The starting design is a 64-residue minibinder of three helices, modelled against a bacterial adenylyl-sulfate kinase. Its first helix lies among several target loops, its second rests against a helical patch, and its third helix and tail close around a projecting aromatic side chain.

Target sequence: MIRGKSRNVDQLREGEVDTSPSRPKSSNVVWEQEGISLAQREERNGHKAAVLWFTGLSGSGKSTIAKKLEQRLFADGVHTTYLDGDNLRHGLNGDLGFSSADRQENIRRASELAKLSFAHGNVTLACFISPFTADRRFARGLVPDGRFLEIYVKCDLDVVKRRDTKGFYAKAIAGEIADFTGISSPYEEPENAELVVETDIQSVDEIVEQILAALYERGILPNK

Starting design: MTKAQNVIYWAEQFLSEDELKEFMEKLFERLKAKKKEKGSVTDEDIFEIGKEVLKENFPDVAPQ

Modelled complex:
């Protein structure tokens, strides 16, 4: 029974041990923990890695904010990864259908991709509606404390309709078809997001500056 | 989530902004026609028509 590279040269195994109920098996899986460390990547990059998880209703402005923020980070030499449902649909998530289980799996895969990008030293910007607290909590749990920023992009629904951003025809048209009024999915408002930003009140530039300030405060970006 | 909610969620999550606008416009045209035909629109109607619109307009990415 072979288990990955749970043993290498050697050290092995000395094993004997016995018995001791638990020997430090994970300390012997050096090849799984070695390679270029996150700390080495952060030293070369001149900034720490983080995951910025943007959650909010469709049409709230998540991707507009995240793309403008990424432009600012890129201009400052920050290594970024941008993830959203649109850029994943053709490959990674092409097998997923319409069930609630498929919705959960979509977020699980996005979370694991964000974790992988984080481990490579990137500031990852992930834009997903992610309507359920349990799914956002799963994503948060993959990243060390202090390195996950949940950013709730809040917008008054009436303002969303007037801005035509993600254009919510859905609400206006739902009023025309009575049976259609119940098709909006639930959205569990975040209670403990690191940031709440309000696109109906703040400009995109004000929001971007607020997020940058949080990144400096948390030591993800270096102070000058 | 209901079946209708799941197909709308899928479109909201996976389509670009322009694609989502096209999807919603076509979906609502078909739902208005269905309501005129049947007198009402059910959760199953929204789900089936939503799948048809995705397959017809975004076939490379629509689930089977």

That side chain is the target's Phe98, which is surrounded by binder residues including Val7, Trp10, Phe47, Leu54 and Pro63. Along the first helix, binder Gln5 and Gln13 hydrogen-bond to the target's backbone, while Phe14 lies against target Gly85 and Arg89. From the second helix, Phe28 and Leu31 reach target Ile173 and Phe180, respectively. All structures here are computed, and each effect on binding is a judgment drawn from the predicted interface rather than a measurement. Every mutant is compared with the parent sequence, meaning the best design up to that point.

The first mutant combines F47K and L54K, and its predicted binding is much weaker. Both third-helix residues originally press against target Phe98; with lysines there, the binder cannot be placed reliably. Two charges probably spoil the nonpolar enclosure around the ring, although their separate effects are unknown.

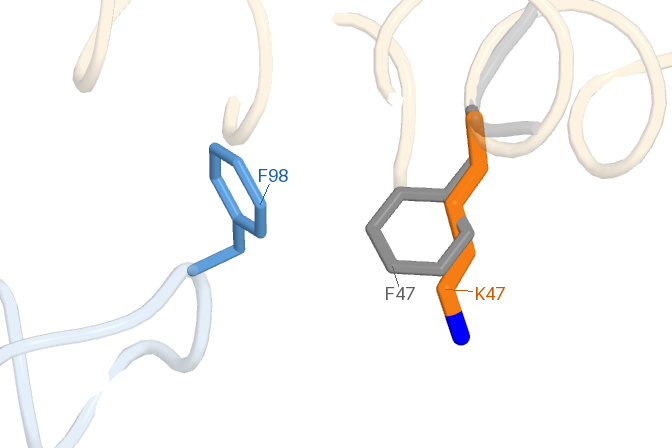
F47K is shown by target Phe98 with the mutant laid onto the parent's pose, the old side chain in gray, the new one in orange and the target in blue. Here and below, any dashes link polar atoms that lie close in one sampled model; the discussion ignores those that don't recur across predictions.

With K21Q and S40G, predicted binding is essentially unchanged. Binder Lys21, in the second helix, has no steady partner, whereas Gln21 touches target Lys166. Loop position 40 makes no lasting contact as either serine or glycine. The new contact brings no evident net benefit, and the parent sequence is retained.

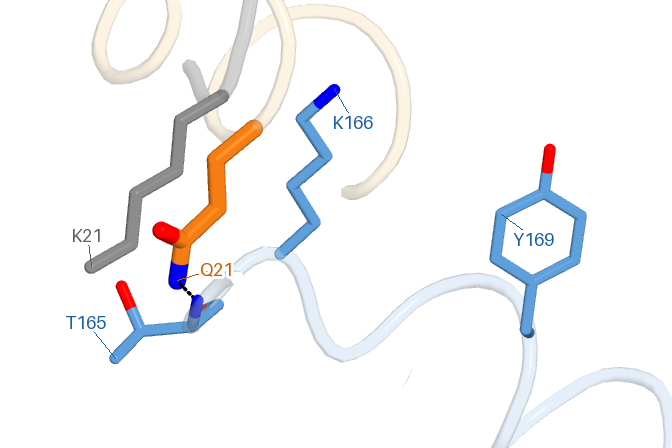
K21Q is shown with target Thr165, Lys166 and Tyr169.

The substitution P63Y is computed to be neutral. In the binder's tail, proline lies against target Leu96, Gly97 and Phe98, while tyrosine meets Gly94 and Leu96. This looks like an even exchange along the same loop, and it is not carried forward.

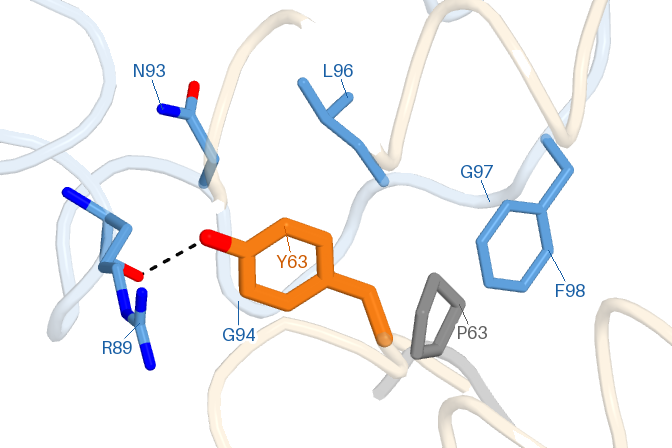
P63Y is shown beside target Gly94, Leu96, Gly97 and Phe98.

Pairing Q13S with P63Y weakens predicted binding. Binder Gln13 normally rests on target Phe128 and hydrogen-bonds to the backbone of Ile129, but this mutant has no well-defined placement. Since P63Y alone is neutral, suspicion falls on serine, which may be too short to reach that backbone from the first helix.

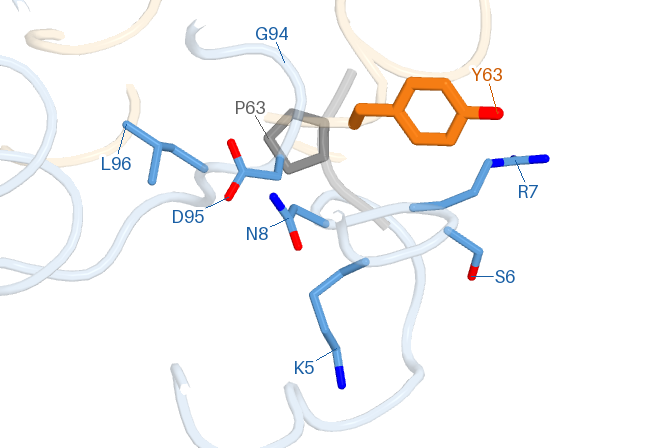
The P63Y half of the pair is shown with target residues including Arg7, Gly94, Asp95 and Leu96.

The combination of M1L and E17W is computed to be unfavorable. The binder's Met1 lies among target Arg103, Phe132, Ser185 and Pro186, while Glu17 in its second helix has no steady contact. The mutant's position is uncertain, so contacts cannot show whether the branched leucine or the bulky tryptophan is responsible.

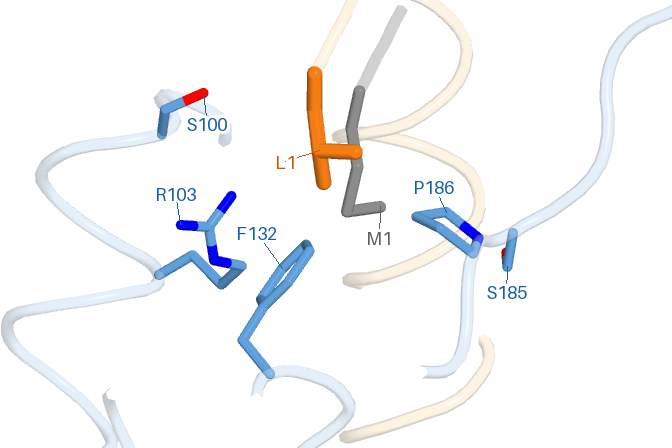
M1L is shown among target Arg103, Phe132, Ser185 and Pro186.

Introducing N6L and S16R gives stronger predicted binding. In the first helix, Asn6 touches target Phe98 and hydrogen-bonds to Ser100 and Arg103. Leucine gives up those bonds but fits against all three residues and Ser99, plausibly extending the nonpolar cover around Phe98. In the following binder loop, Ser16 only grazes target Asp86 and Arg89, whereas arginine lies against the acidic Asp86, though also near the like charge of Arg89. Either substitution could supply the gain, and both enter the parent sequence.

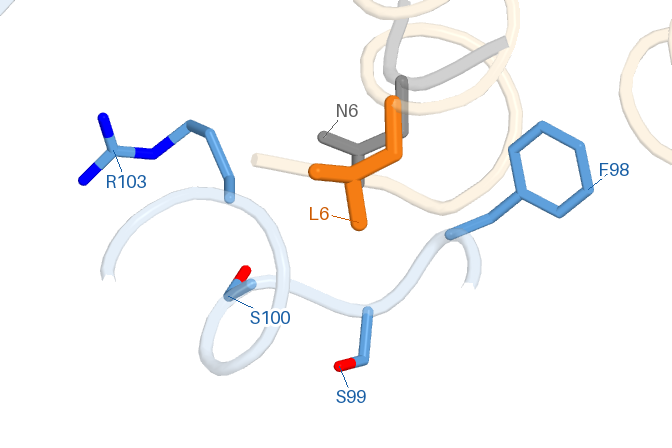
N6L is shown with target Phe98, Ser99, Ser100 and Arg103.

Predicted binding is weaker when E25W and V61A are added to this parent. Binder position 25, in the second helix, trades target Ile173 for Tyr169. In the tail, Val61 leans on target Arg89, while alanine makes a backbone hydrogen bond to it instead, and the bond from binder Phe14's backbone to that arginine disappears. Poorer packing around Arg89 may contribute, but the tryptophan cannot be excluded.

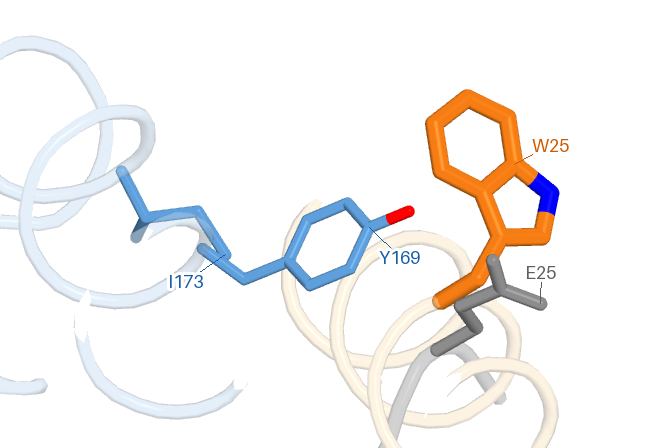
E25W is shown next to target Tyr169 and Ile173.

The mutant carrying L27R and K32V is computed to be strongly unfavorable. In the parent's second helix, Leu27 meets target Ile177 and Lys32 lies along Phe180; the mutant yields no dependable complex. Arginine would bring charge to a nonpolar patch, and valine is both shorter than lysine and less suited to a helix, so either could be costly.

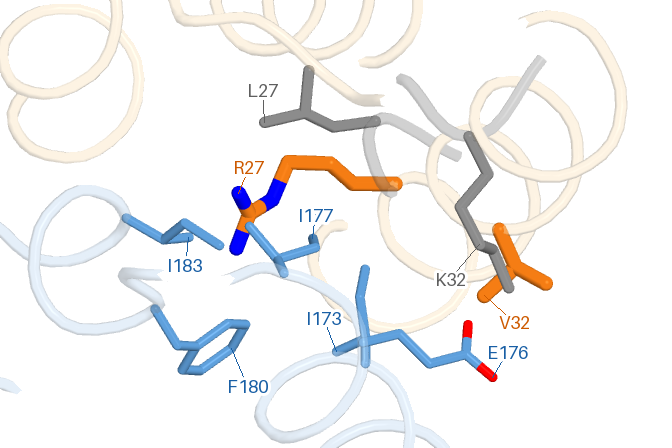
L27R and K32V are shown with target Ile173, Glu176, Ile177, Phe180 and Ile183.

F14Y alone makes predicted binding much weaker. Binder Phe14 fits against target Gly85, Arg89 and Asn93, with its backbone hydrogen-bonded to Arg89. Tyrosine adds only a hydroxyl, yet the binder no longer settles into a clear position. The likely explanation is a snug site with neither room nor a suitable partner for a polar group at the ring's tip.

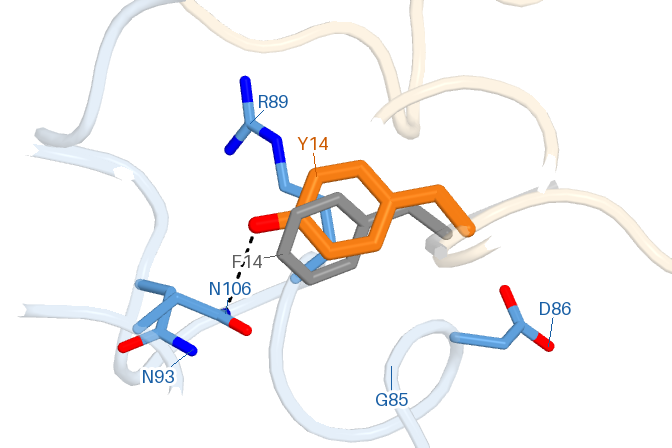
F14Y is shown among target Gly85, Asp86, Arg89, Asn93 and Asn106.

Together, W10F and K21Q are computed to be favorable. Trp10 in the first helix contacts target Leu96, Phe98 and Asp102, while the smaller phenylalanine keeps Phe98 and meets Arg89 and Gly97. Binder position 21 touches target Tyr169 both before and after. Because K21Q was earlier part of a neutral pair, a better fit of the smaller ring is the likelier cause, though it is not tested alone. Both substitutions join the parent sequence.

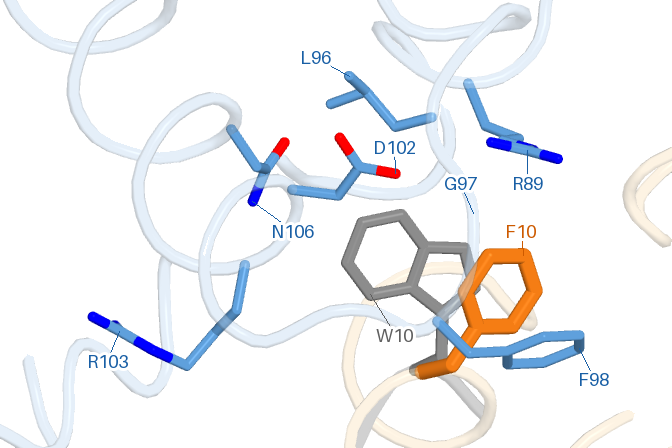
W10F is shown with target residues including Arg89, Leu96, Gly97, Phe98 and Asp102.

With V7Y and F28W, predicted binding becomes far weaker. Binder position 7 still touches target Phe98. At position 28, tryptophan keeps target Glu176 and Ile177, gains Ala172 and Ile173, and loses Phe180. The whole binder shifts, and its Phe10 leaves target Arg89 and Gly97. One or both larger side chains may be too bulky for the parent's arrangement.

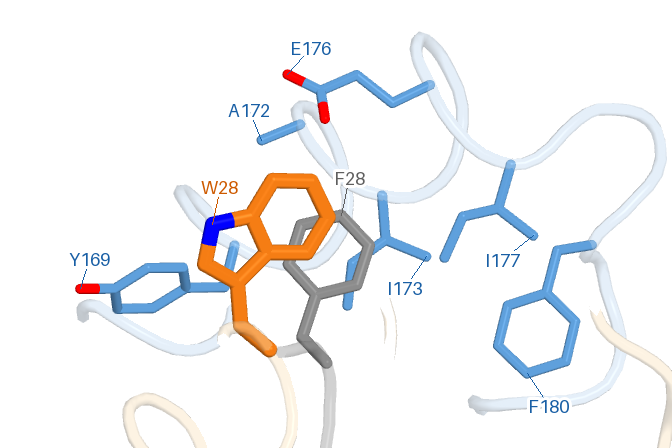
F28W is shown beside target Ala172, Ile173, Glu176, Ile177 and Phe180.

The single substitution Q13E strengthens predicted binding. In the current parent, Gln13 only brushes its target neighbors, having lost the hold it had in the starting design. Glutamate restores both the packing against target Phe128 and the hydrogen bond to the Ile129 backbone. It has about the same reach as glutamine, and its carboxylate may be a better acceptor for a backbone amide. A need for that reach would also fit the earlier result with serine. Glu13 becomes part of the parent sequence.

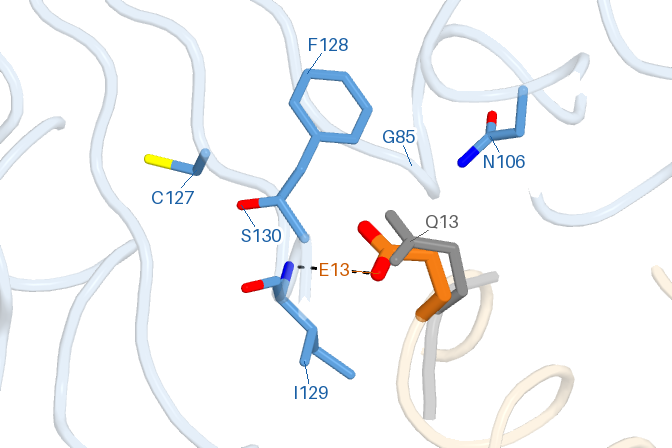
Q13E is shown with target residues including Asn106, Phe128 and Ile129.

M24L leaves predicted binding about where it was. Met24 in the second helix touches target Ile173 and Ala174, and leucine adds Ala170 and Ile177, while binder Phe28 loses Ile173. The two nonpolar side chains appear to serve this patch about equally, and the parent keeps methionine.

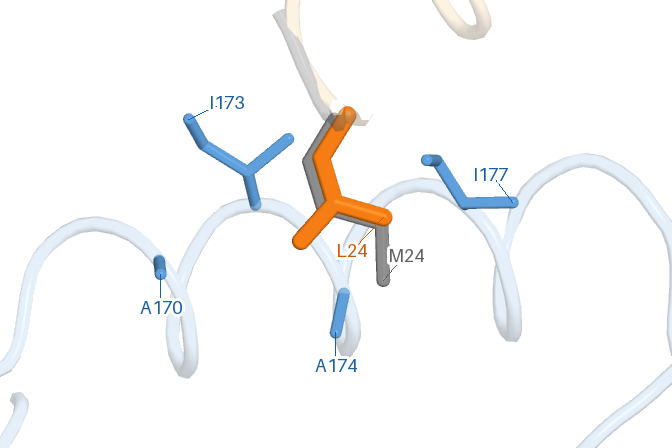
M24L is shown against target Ala170, Ile173, Ala174 and Ile177.

The pair L6D and V7I is computed to be unfavorable. Binder Asp6 keeps target Phe98 and forms a salt bridge with Arg103, but gives up leucine's contacts with Ser99 and Ser100. Binder Ile7 touches Phe98 as valine does. Farther away, the second helix loses contacts with target Tyr169, Ile173 and Ala174. Whichever substitution is responsible, the new salt bridge is apparently not enough to compensate.

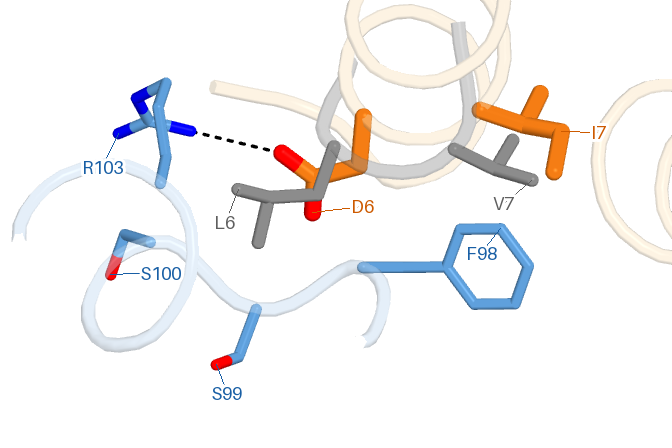
L6D and V7I are shown with target Phe98, Ser99, Ser100 and Arg103.

Combining R16S with F28I gives weaker predicted binding. Binder Ser16 scarcely reaches target Asp86, on which arginine rests. Binder Phe28 spans target Ile173, Glu176, Ile177 and Phe180, whereas isoleucine meets only Tyr169 and Ile173, and the binder shifts. Both smaller side chains give up contact, so both may contribute to the loss.

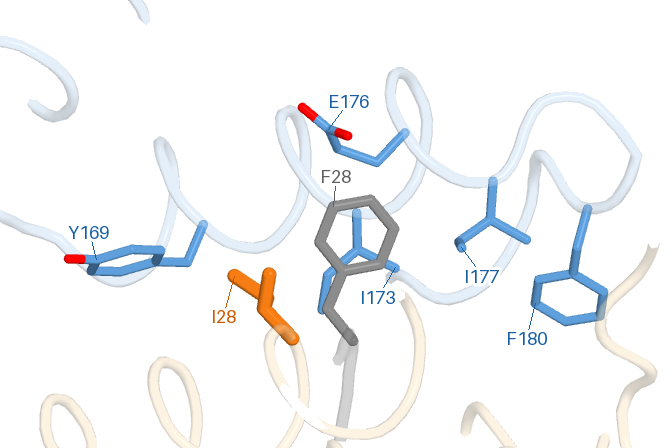
F28I is shown with target Tyr169, Ile173, Glu176, Ile177 and Phe180.

On its own, L31K is computed to be highly unfavorable. Binder Leu31 sits against target Phe180, and with lysine no reliable arrangement emerges. This isolated change suggests that the second helix needs a nonpolar side chain here, probably because burying a charge against the target's hydrophobic patch is costly.

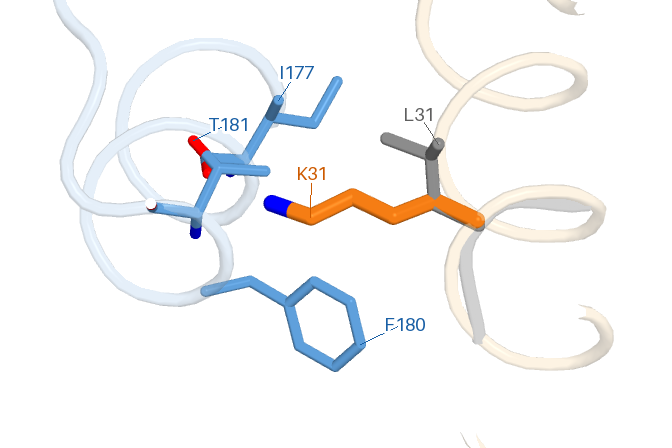
L31K is shown near target Ile177, Phe180 and Thr181, with the mutant laid onto the parent's pose.

For Q5E with F14Q, predicted binding is much weaker. Binder Gln5 lies against target Ile183 and Pro186 and hydrogen-bonds to the Ser184 backbone, while glutamate merely skims Ser184. Binder Gln14 keeps target Arg89 but loses phenylalanine's contacts with Gly85 and Asn106. The binder moves, plausibly because its first helix is loosened near both ends.

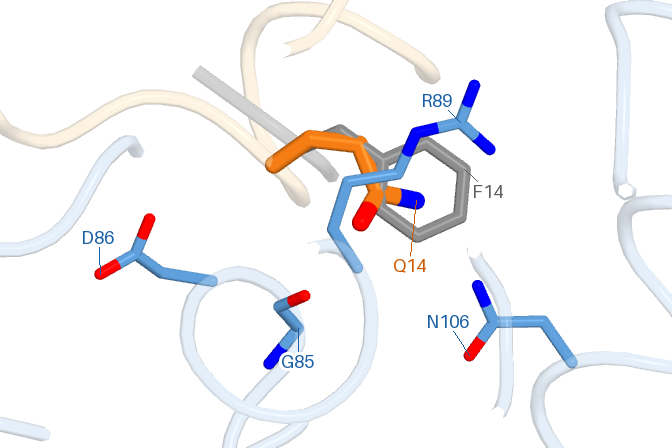
F14Q is shown among target Gly85, Asp86, Arg89 and Asn106.

The substitutions Q5Y and M24I are jointly computed to be unfavorable. Binder Tyr5 touches target Ser184 and Pro186 but lacks glutamine's hydrogen bond and its contact with Ile183. Binder Ile24 has no steady target contact, unlike methionine or leucine, which both reach Ile173 and Ala174. The missing hydrogen bond and isoleucine's branching close to the backbone are both possible causes.

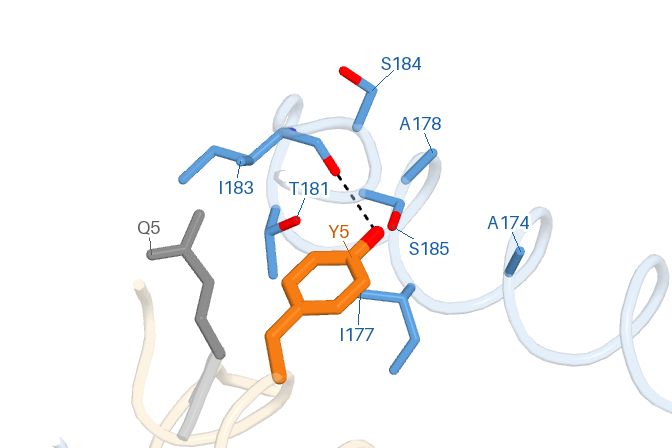
Q5Y is shown with target residues including Ile183, Ser184 and Ser185.

The best design overall carries N6L, W10F, Q13E, S16R and K21Q. Its interface is modelled with confidence, and its predicted binding is much stronger than that of the starting design.

Final design: MTKAQLVIYFAEEFLREDELQEFMEKLFERLKAKKKEKGSVTDEDIFEIGKEVLKENFPDVAPQ

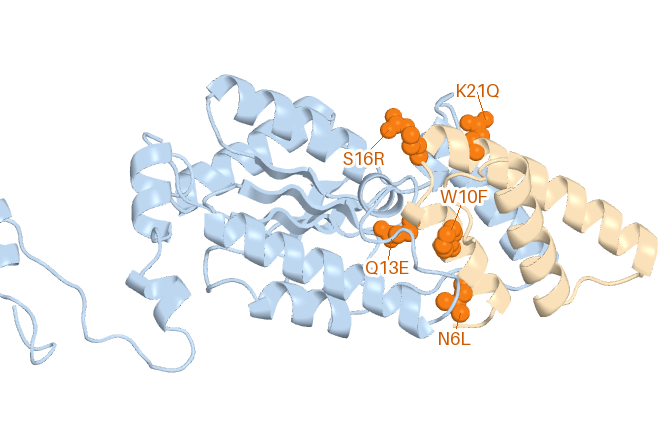
The final complex is shown with the target in pale blue, the binder in pale orange and the side chains that differ from the start as orange spheres.

For this target, the predictions favor a binder that covers two hydrophobic areas. Target Phe98 is enclosed by binder Leu6, Val7, Phe10, Phe47 and Leu54. The target patch formed by Ile173, Ile177 and Phe180 is met by methionine or leucine at binder position 24, together with Leu27, Phe28 and Leu31. Along the first helix, the favored residues are phenylalanine at 14, against target Gly85 and Arg89, and polar side chains that reach the target's backbone: glutamine at 5 for Ser184 and glutamate at 13 for Ile129. Arginine at binder position 16, beside target Asp86, may also help.

The evidence is clearest for binder Glu13, Phe14 and Leu31, each tested by a single substitution; most other preferences are inferred from pairs. The predictions argue against putting charges in place of the nonpolar residues at either hydrophobic area, adding a hydroxyl to Phe14, enlarging positions 7 and 28 together, or giving up the hydrogen bonds to the target's backbone.